# Mutational analysis of a nanobody designed against a CRM domain-containing protein

The target was a CRM domain-containing protein from Myxococcia: MPLTGKQRRHLRALGHHLEPVVIVGQSGVTEGVIAAVEQALQDHELIKVKINEGPETRQEASARIAEGTGAEQAQLLGRTALYFKKRKEKSKFEKF

The starting nanobody, numbered sequentially rather than by an antibody scheme, was: EVQLVESGGGLVQAGGSLRLSCVASGIIDDDFVLAWYRQPPGNERDWVATIFNEFIEYADSVKGRFTVSRDNAKNTLYLQMNSLEPEDTATYYCWDGEQDIWGQGTLVTVSS

All structures and outcomes described here were computational predictions, and none was measured experimentally.

## Trial 1: G97S

The CDR3 mutation G97S left predicted affinity essentially unchanged. Glycine and serine both only grazed target A13, so the small added side chain apparently fitted without contributing. The starting design remained the template, the leading design on which each new trial was built.

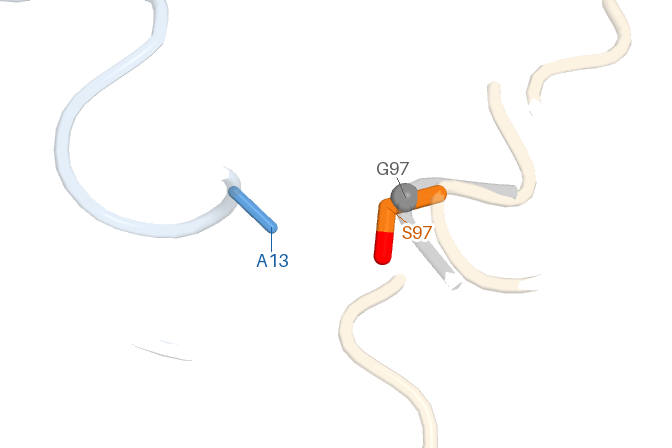
G97S beside target A13, with the old residue in gray, the new one in orange and the target in blue. The close-ups each come from a single predicted structure, whose polar contacts are dashed; only those that persist from model to model count as bonds in the text.

## Trial 2: F52G

With F52G in CDR2, predicted affinity was much lower. The phenylalanine had rested against target H10, L14 and F96, whereas the variant could not be placed reliably. Removing the ring probably deprived this largely hydrophobic patch of an anchor.

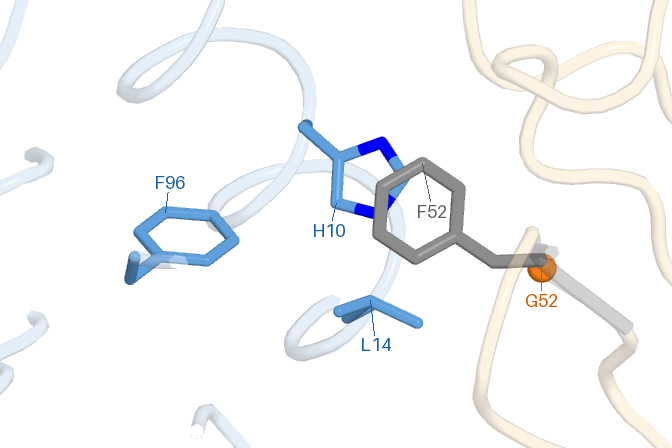
F52G with target H10, L14 and F96.

## Trial 3: F52W, E54D and E57L

Together, the CDR2 mutations F52W, E54D and E57L lowered predicted affinity. Tryptophan retained target L14 and F96 but lost H10. The shorter aspartate kept the salt bridge to target K95 without packing against it, and binder position 57 stayed peripheral. Reduced packing was a plausible cause, though no single mutation could be blamed.

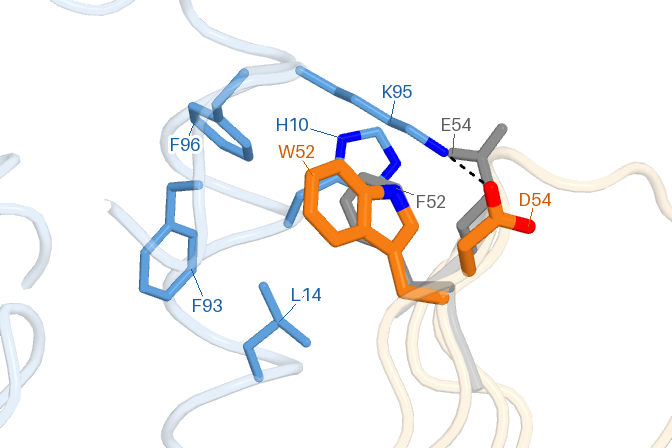
F52W and E54D with target H10, L14, K95 and F96.

## Trial 4: V33R

V33R in CDR1 gave much lower predicted affinity. Valine had nestled against target H10, A13 and L14, and no dependable binding mode emerged with arginine. A long, positive side chain probably suited neither the close fit nor this basic helix.

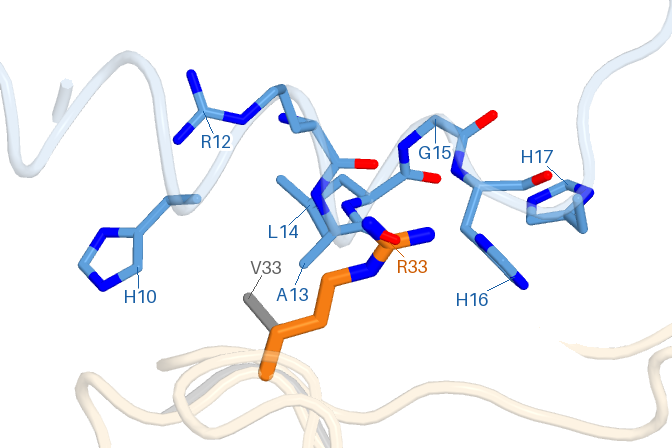
V33R overlaid on the template's pose, near target H10, A13 and L14.

## Trial 5: D31H, V33M and E57S

Predicted affinity was far lower for the combination of D31H, V33M and E57S. The variant's placement was uncertain. Histidine removed the charge that had paired binder D31 with target K6, and methionine may have crowded the valine's site, but the three effects were inseparable.

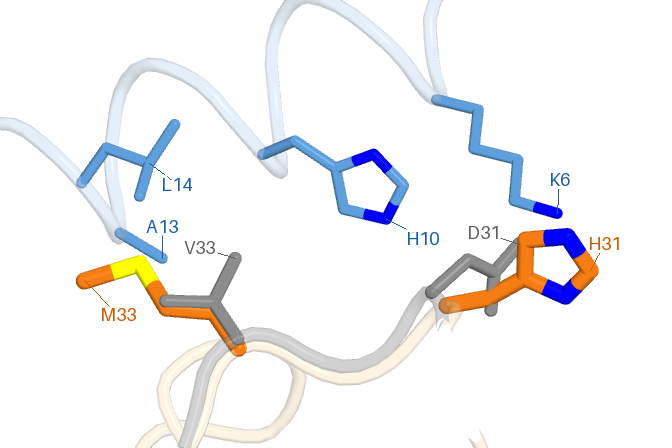
V33M and D31H overlaid on the template's pose, with target K6, H10, A13 and L14.

## Trial 6: N53Y

N53Y in CDR2 gave higher predicted affinity, and the variant became the template. Asparagine had made no consistent contact, whereas tyrosine lay against target K95. Aromatic rings pack well along lysine's hydrocarbon stem, which may explain the gain.

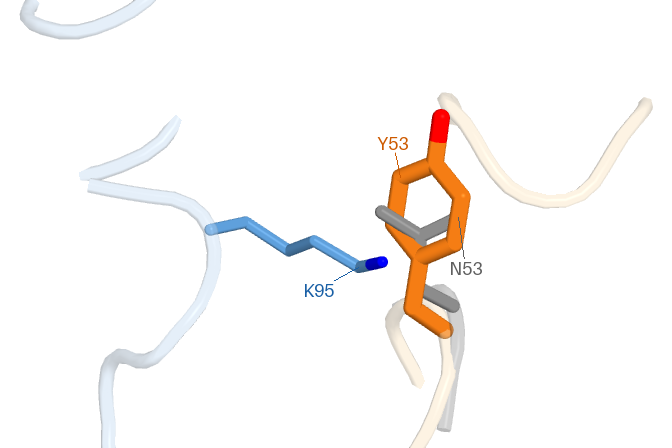
N53Y beside target K95.

## Trial 7: V33M, Y53W and W95L

Combining V33M, Y53W and W95L made predicted affinity much lower, and no reliable complex emerged. The mutations altered the valine facing the helix, the new partner of target K95, and the CDR3 tryptophan that had covered target A13 and H16. Any of these could have been responsible.

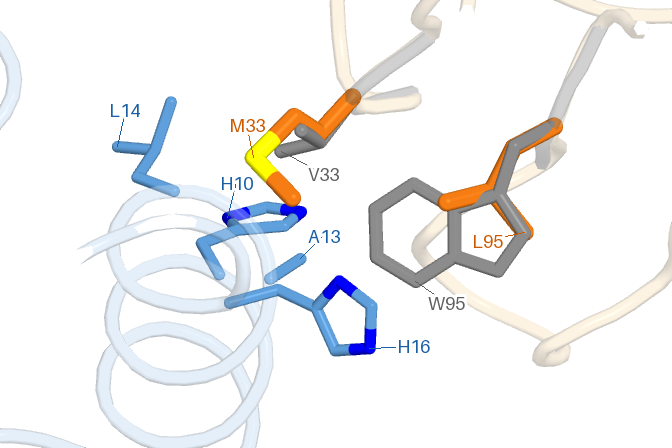
V33M and W95L overlaid on the template's pose, with target H10, A13, L14 and H16.

## Trial 8: E98L

Predicted affinity was higher with E98L in CDR3, which joined N53Y in the template. Glutamate had formed a salt bridge with target R9 and a hydrogen bond to H10. Leucine packed against both instead, while binder D31 gained a further hydrogen bond to target H10. These gains apparently outweighed the lost polar contacts, perhaps because exposed salt bridges compete with water.

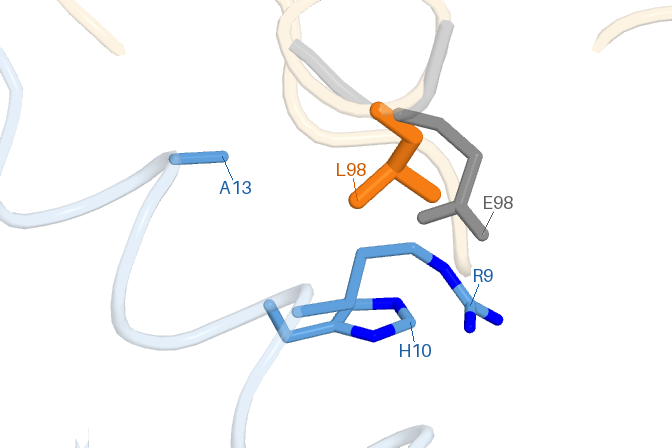
E98L with target R9, H10 and A13.

## Trial 9: F52E, Y53E and W95G

The variant carrying F52E, Y53E and W95G had far lower predicted affinity and no trustworthy placement. It lacked aromatic rings that had covered target H10, A13, L14, H16, K95 and F96. Negative charge apparently could not replace that packing, even against a basic surface.

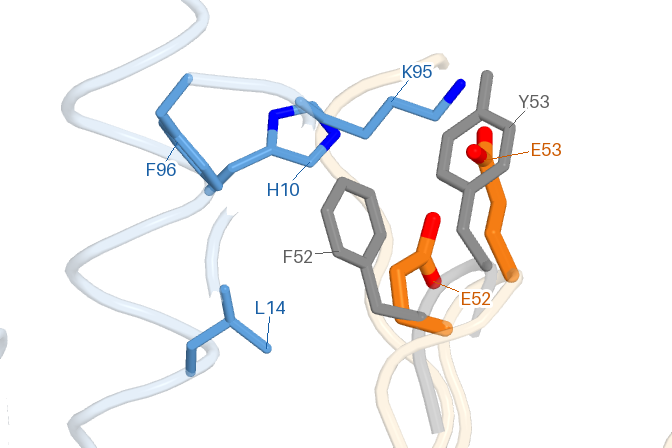
F52E and Y53E overlaid on the template's pose, with target H10, L14, K95 and F96.

## Trial 10: I56L

I56L in CDR2 made little difference to predicted affinity and was not retained. Neither isomer touched the target consistently, in keeping with a neutral exchange.

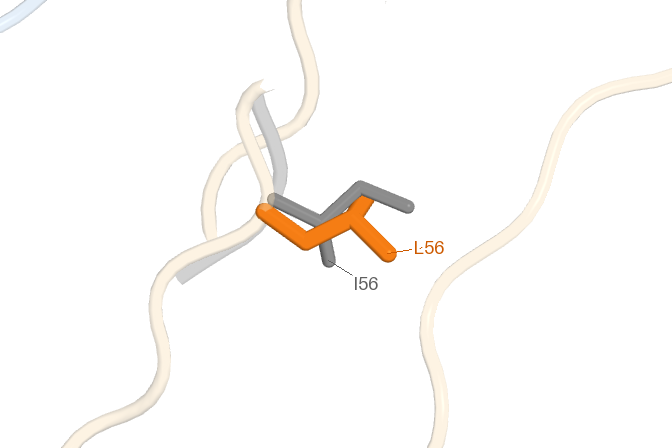
I56L, with no target residue near enough to be drawn.

## Trial 11: F52H

F52H resulted in lower predicted affinity. Phenylalanine had reached target H10, L14, K95 and F96, but histidine kept only L14. The smaller, more polar ring seemed to cover the patch poorly, and new packing between binder D31 and target H10 did not compensate.

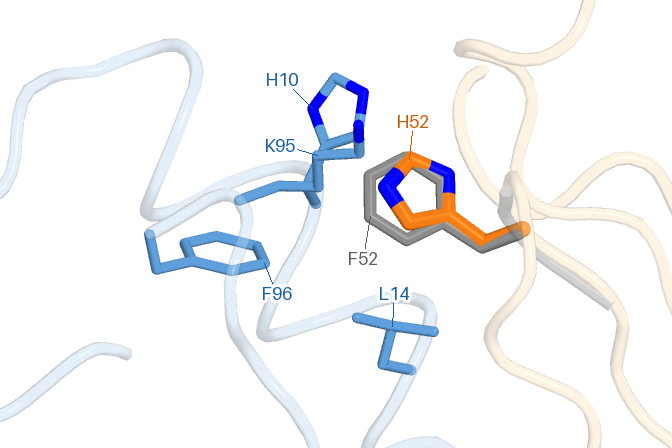
F52H with target H10, L14, K95 and F96.

## Trial 12: D31T, V33E and W95I

Much lower predicted affinity followed D31T, V33E and W95I, and the binding geometry was unresolved. Possible causes included losing the salt bridge to target K6, burying a charge near target A13 and L14, and uncovering target H16.

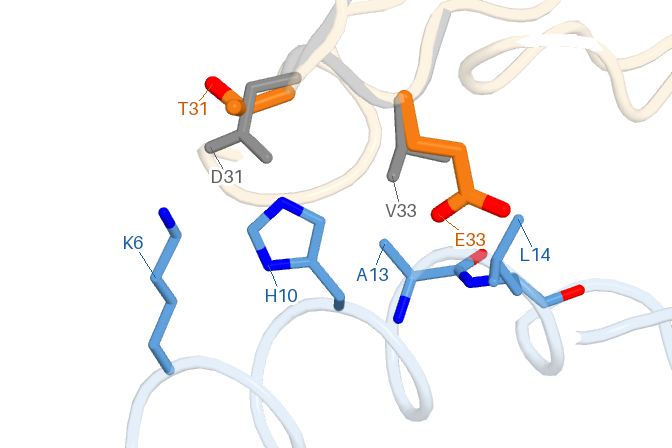
V33E and D31T overlaid on the template's pose, with target K6, H10, A13 and L14.

## Trial 13: D31N

With D31N in CDR1, predicted affinity was lower. Asparagine preserved the backbone hydrogen bond to target H10, but lost the additional hydrogen bond to it and the salt bridge to target K6. Because the two side chains are similar in size, the result pointed to a role for the carboxylate.

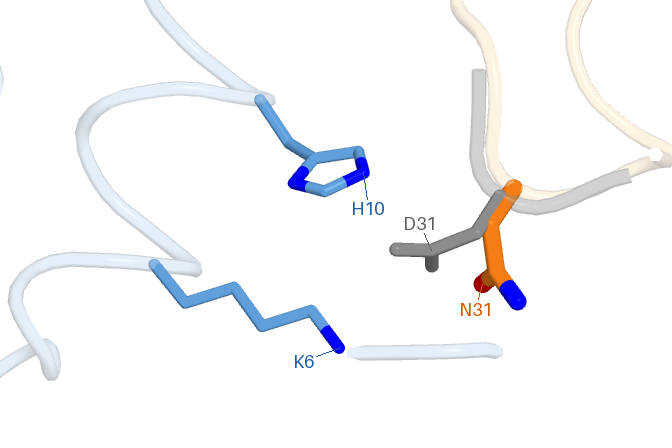
D31N with target K6 and H10.

## Trial 14: F55Y

Predicted affinity was comparable after F55Y in CDR2, so the template stood. Both rings lay against target L14, K92 and F93, and the hydroxyl appeared to add nothing.

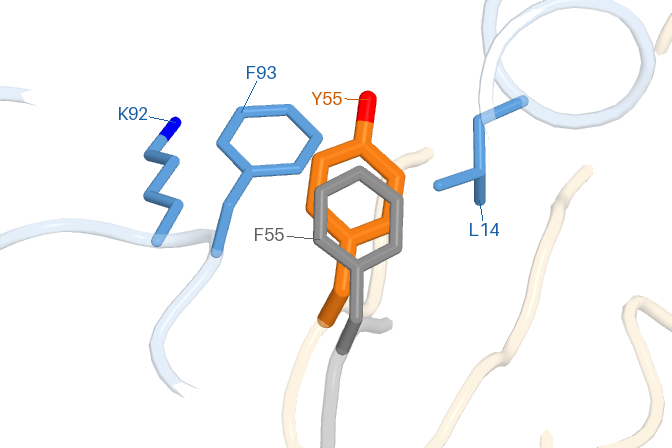
F55Y with target L14, K92 and F93.

## Trial 15: G97N

G97N produced much lower predicted affinity, leaving no credible model of the complex. Glycine's marginal contact with target A13 did not explain so large a loss. Since serine had been tolerated, asparagine may have exceeded the available space or disturbed CDR3.

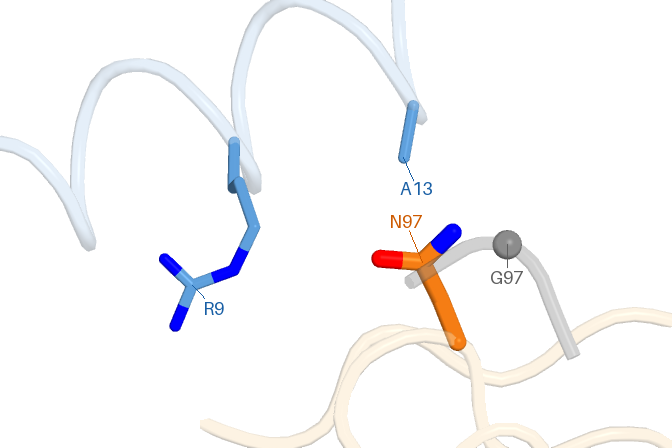
G97N with target R9 and A13.

## Trial 16: F52Y

F52Y left predicted affinity about level and was not adopted. Tyrosine kept the contacts with target H10, L14, K95 and F96. Set beside the earlier substitutions here, this suggested that the patch suited a single six-membered aromatic ring.

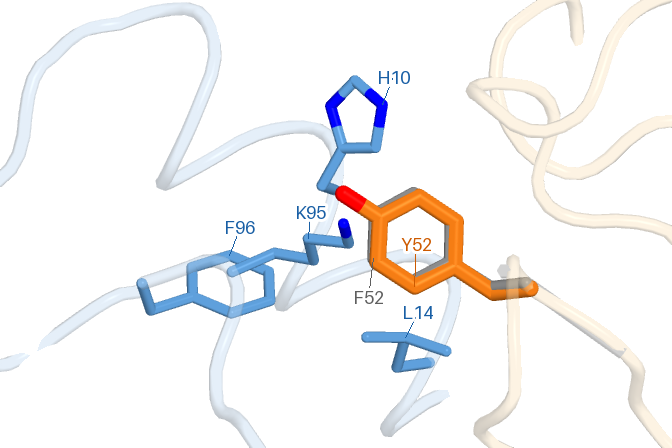
F52Y with target H10, L14, K95 and F96.

## Trial 17: F32M, F55M and I56L

Together, F32M, F55M and I56L gave higher predicted affinity, and all three entered the template. Binder M55 met target L14, K92 and F93 as phenylalanine had, while binder positions 32 and 56 still lacked stable contacts. Binder D31 lost its additional hydrogen bond to target H10. The contacts therefore did not explain the gain, and although I56L alone had been neutral, neither methionine was tested separately.

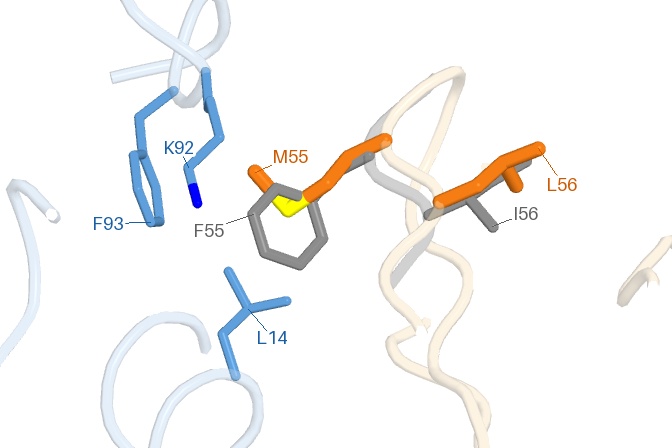
F55M and I56L with target L14, K92 and F93.

## Trial 18: D31Q, F52H and W95L

Predicted affinity was far lower with D31Q, F52H and W95L. Glutamine reduced the salt bridge with target K6 to a hydrogen bond, and histidine lost target K95 and F96. Leucine gave up target A13 and only brushed H16, with which binder Y37 now formed a hydrogen bond instead of packing. F52H alone had been unfavorable, and the other losses probably compounded it.

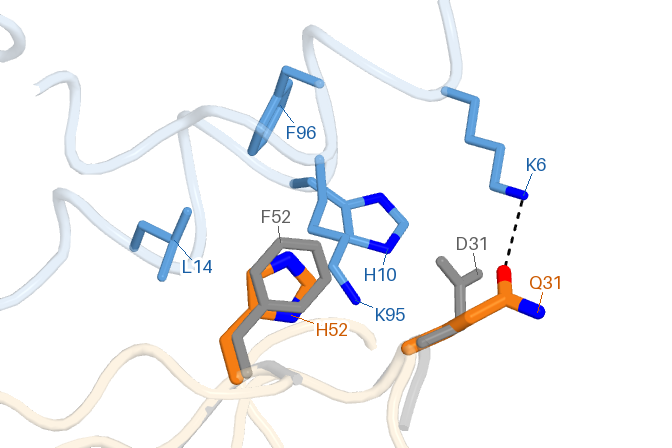
F52H and D31Q with target K6, H10, L14, K95 and F96.

## The final design and the target's preferences

The best design came from trial 17 and carried F32M, N53Y, F55M, I56L and E98L. Its interface was confidently modelled, and its predicted affinity was much higher than that of the starting nanobody.

Its sequence was: EVQLVESGGGLVQAGGSLRLSCVASGIIDDDMVLAWYRQPPGNERDWVATIFYEMLEYADSVKGRFTVSRDNAKNTLYLQMNSLEPEDTATYYCWDGLQDIWGQGTLVTVSS

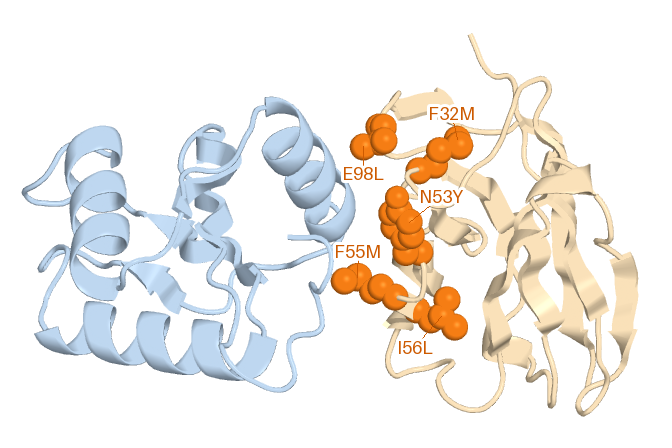
The final complex, with the target in pale blue, the binder in pale orange and the mutated side chains as orange spheres.

The predictions favored hydrophobic coverage of the target helix around H10, A13 and L14, with an acidic partner for target K6. Single mutations gave the clearest guidance for the binder: aspartate at 31, compact valine rather than arginine at 33, phenylalanine or tyrosine at 52, glycine or serine at 97, and leucine rather than glutamate at 98. Binder W95 covered target A13 and H16 and also appeared important, although it was never mutated alone. The binder's framework residues Y37 and W47 met target H16 and H17, respectively, and went untested.

Against the target's C-terminal loop, the predictions favored binder Y53 on target K95 and accepted phenylalanine, tyrosine or methionine at binder position 55. In the final model, binder E57 also formed a salt bridge with target K92.

The changes to avoid in the binder, according to the predictions, were shrinking or removing the ring at 52, placing a large charged residue at 33, neutralizing 31 and introducing asparagine at 97. Although the site was rich in basic residues, close nonpolar packing appeared to matter at least as much as complementary charge.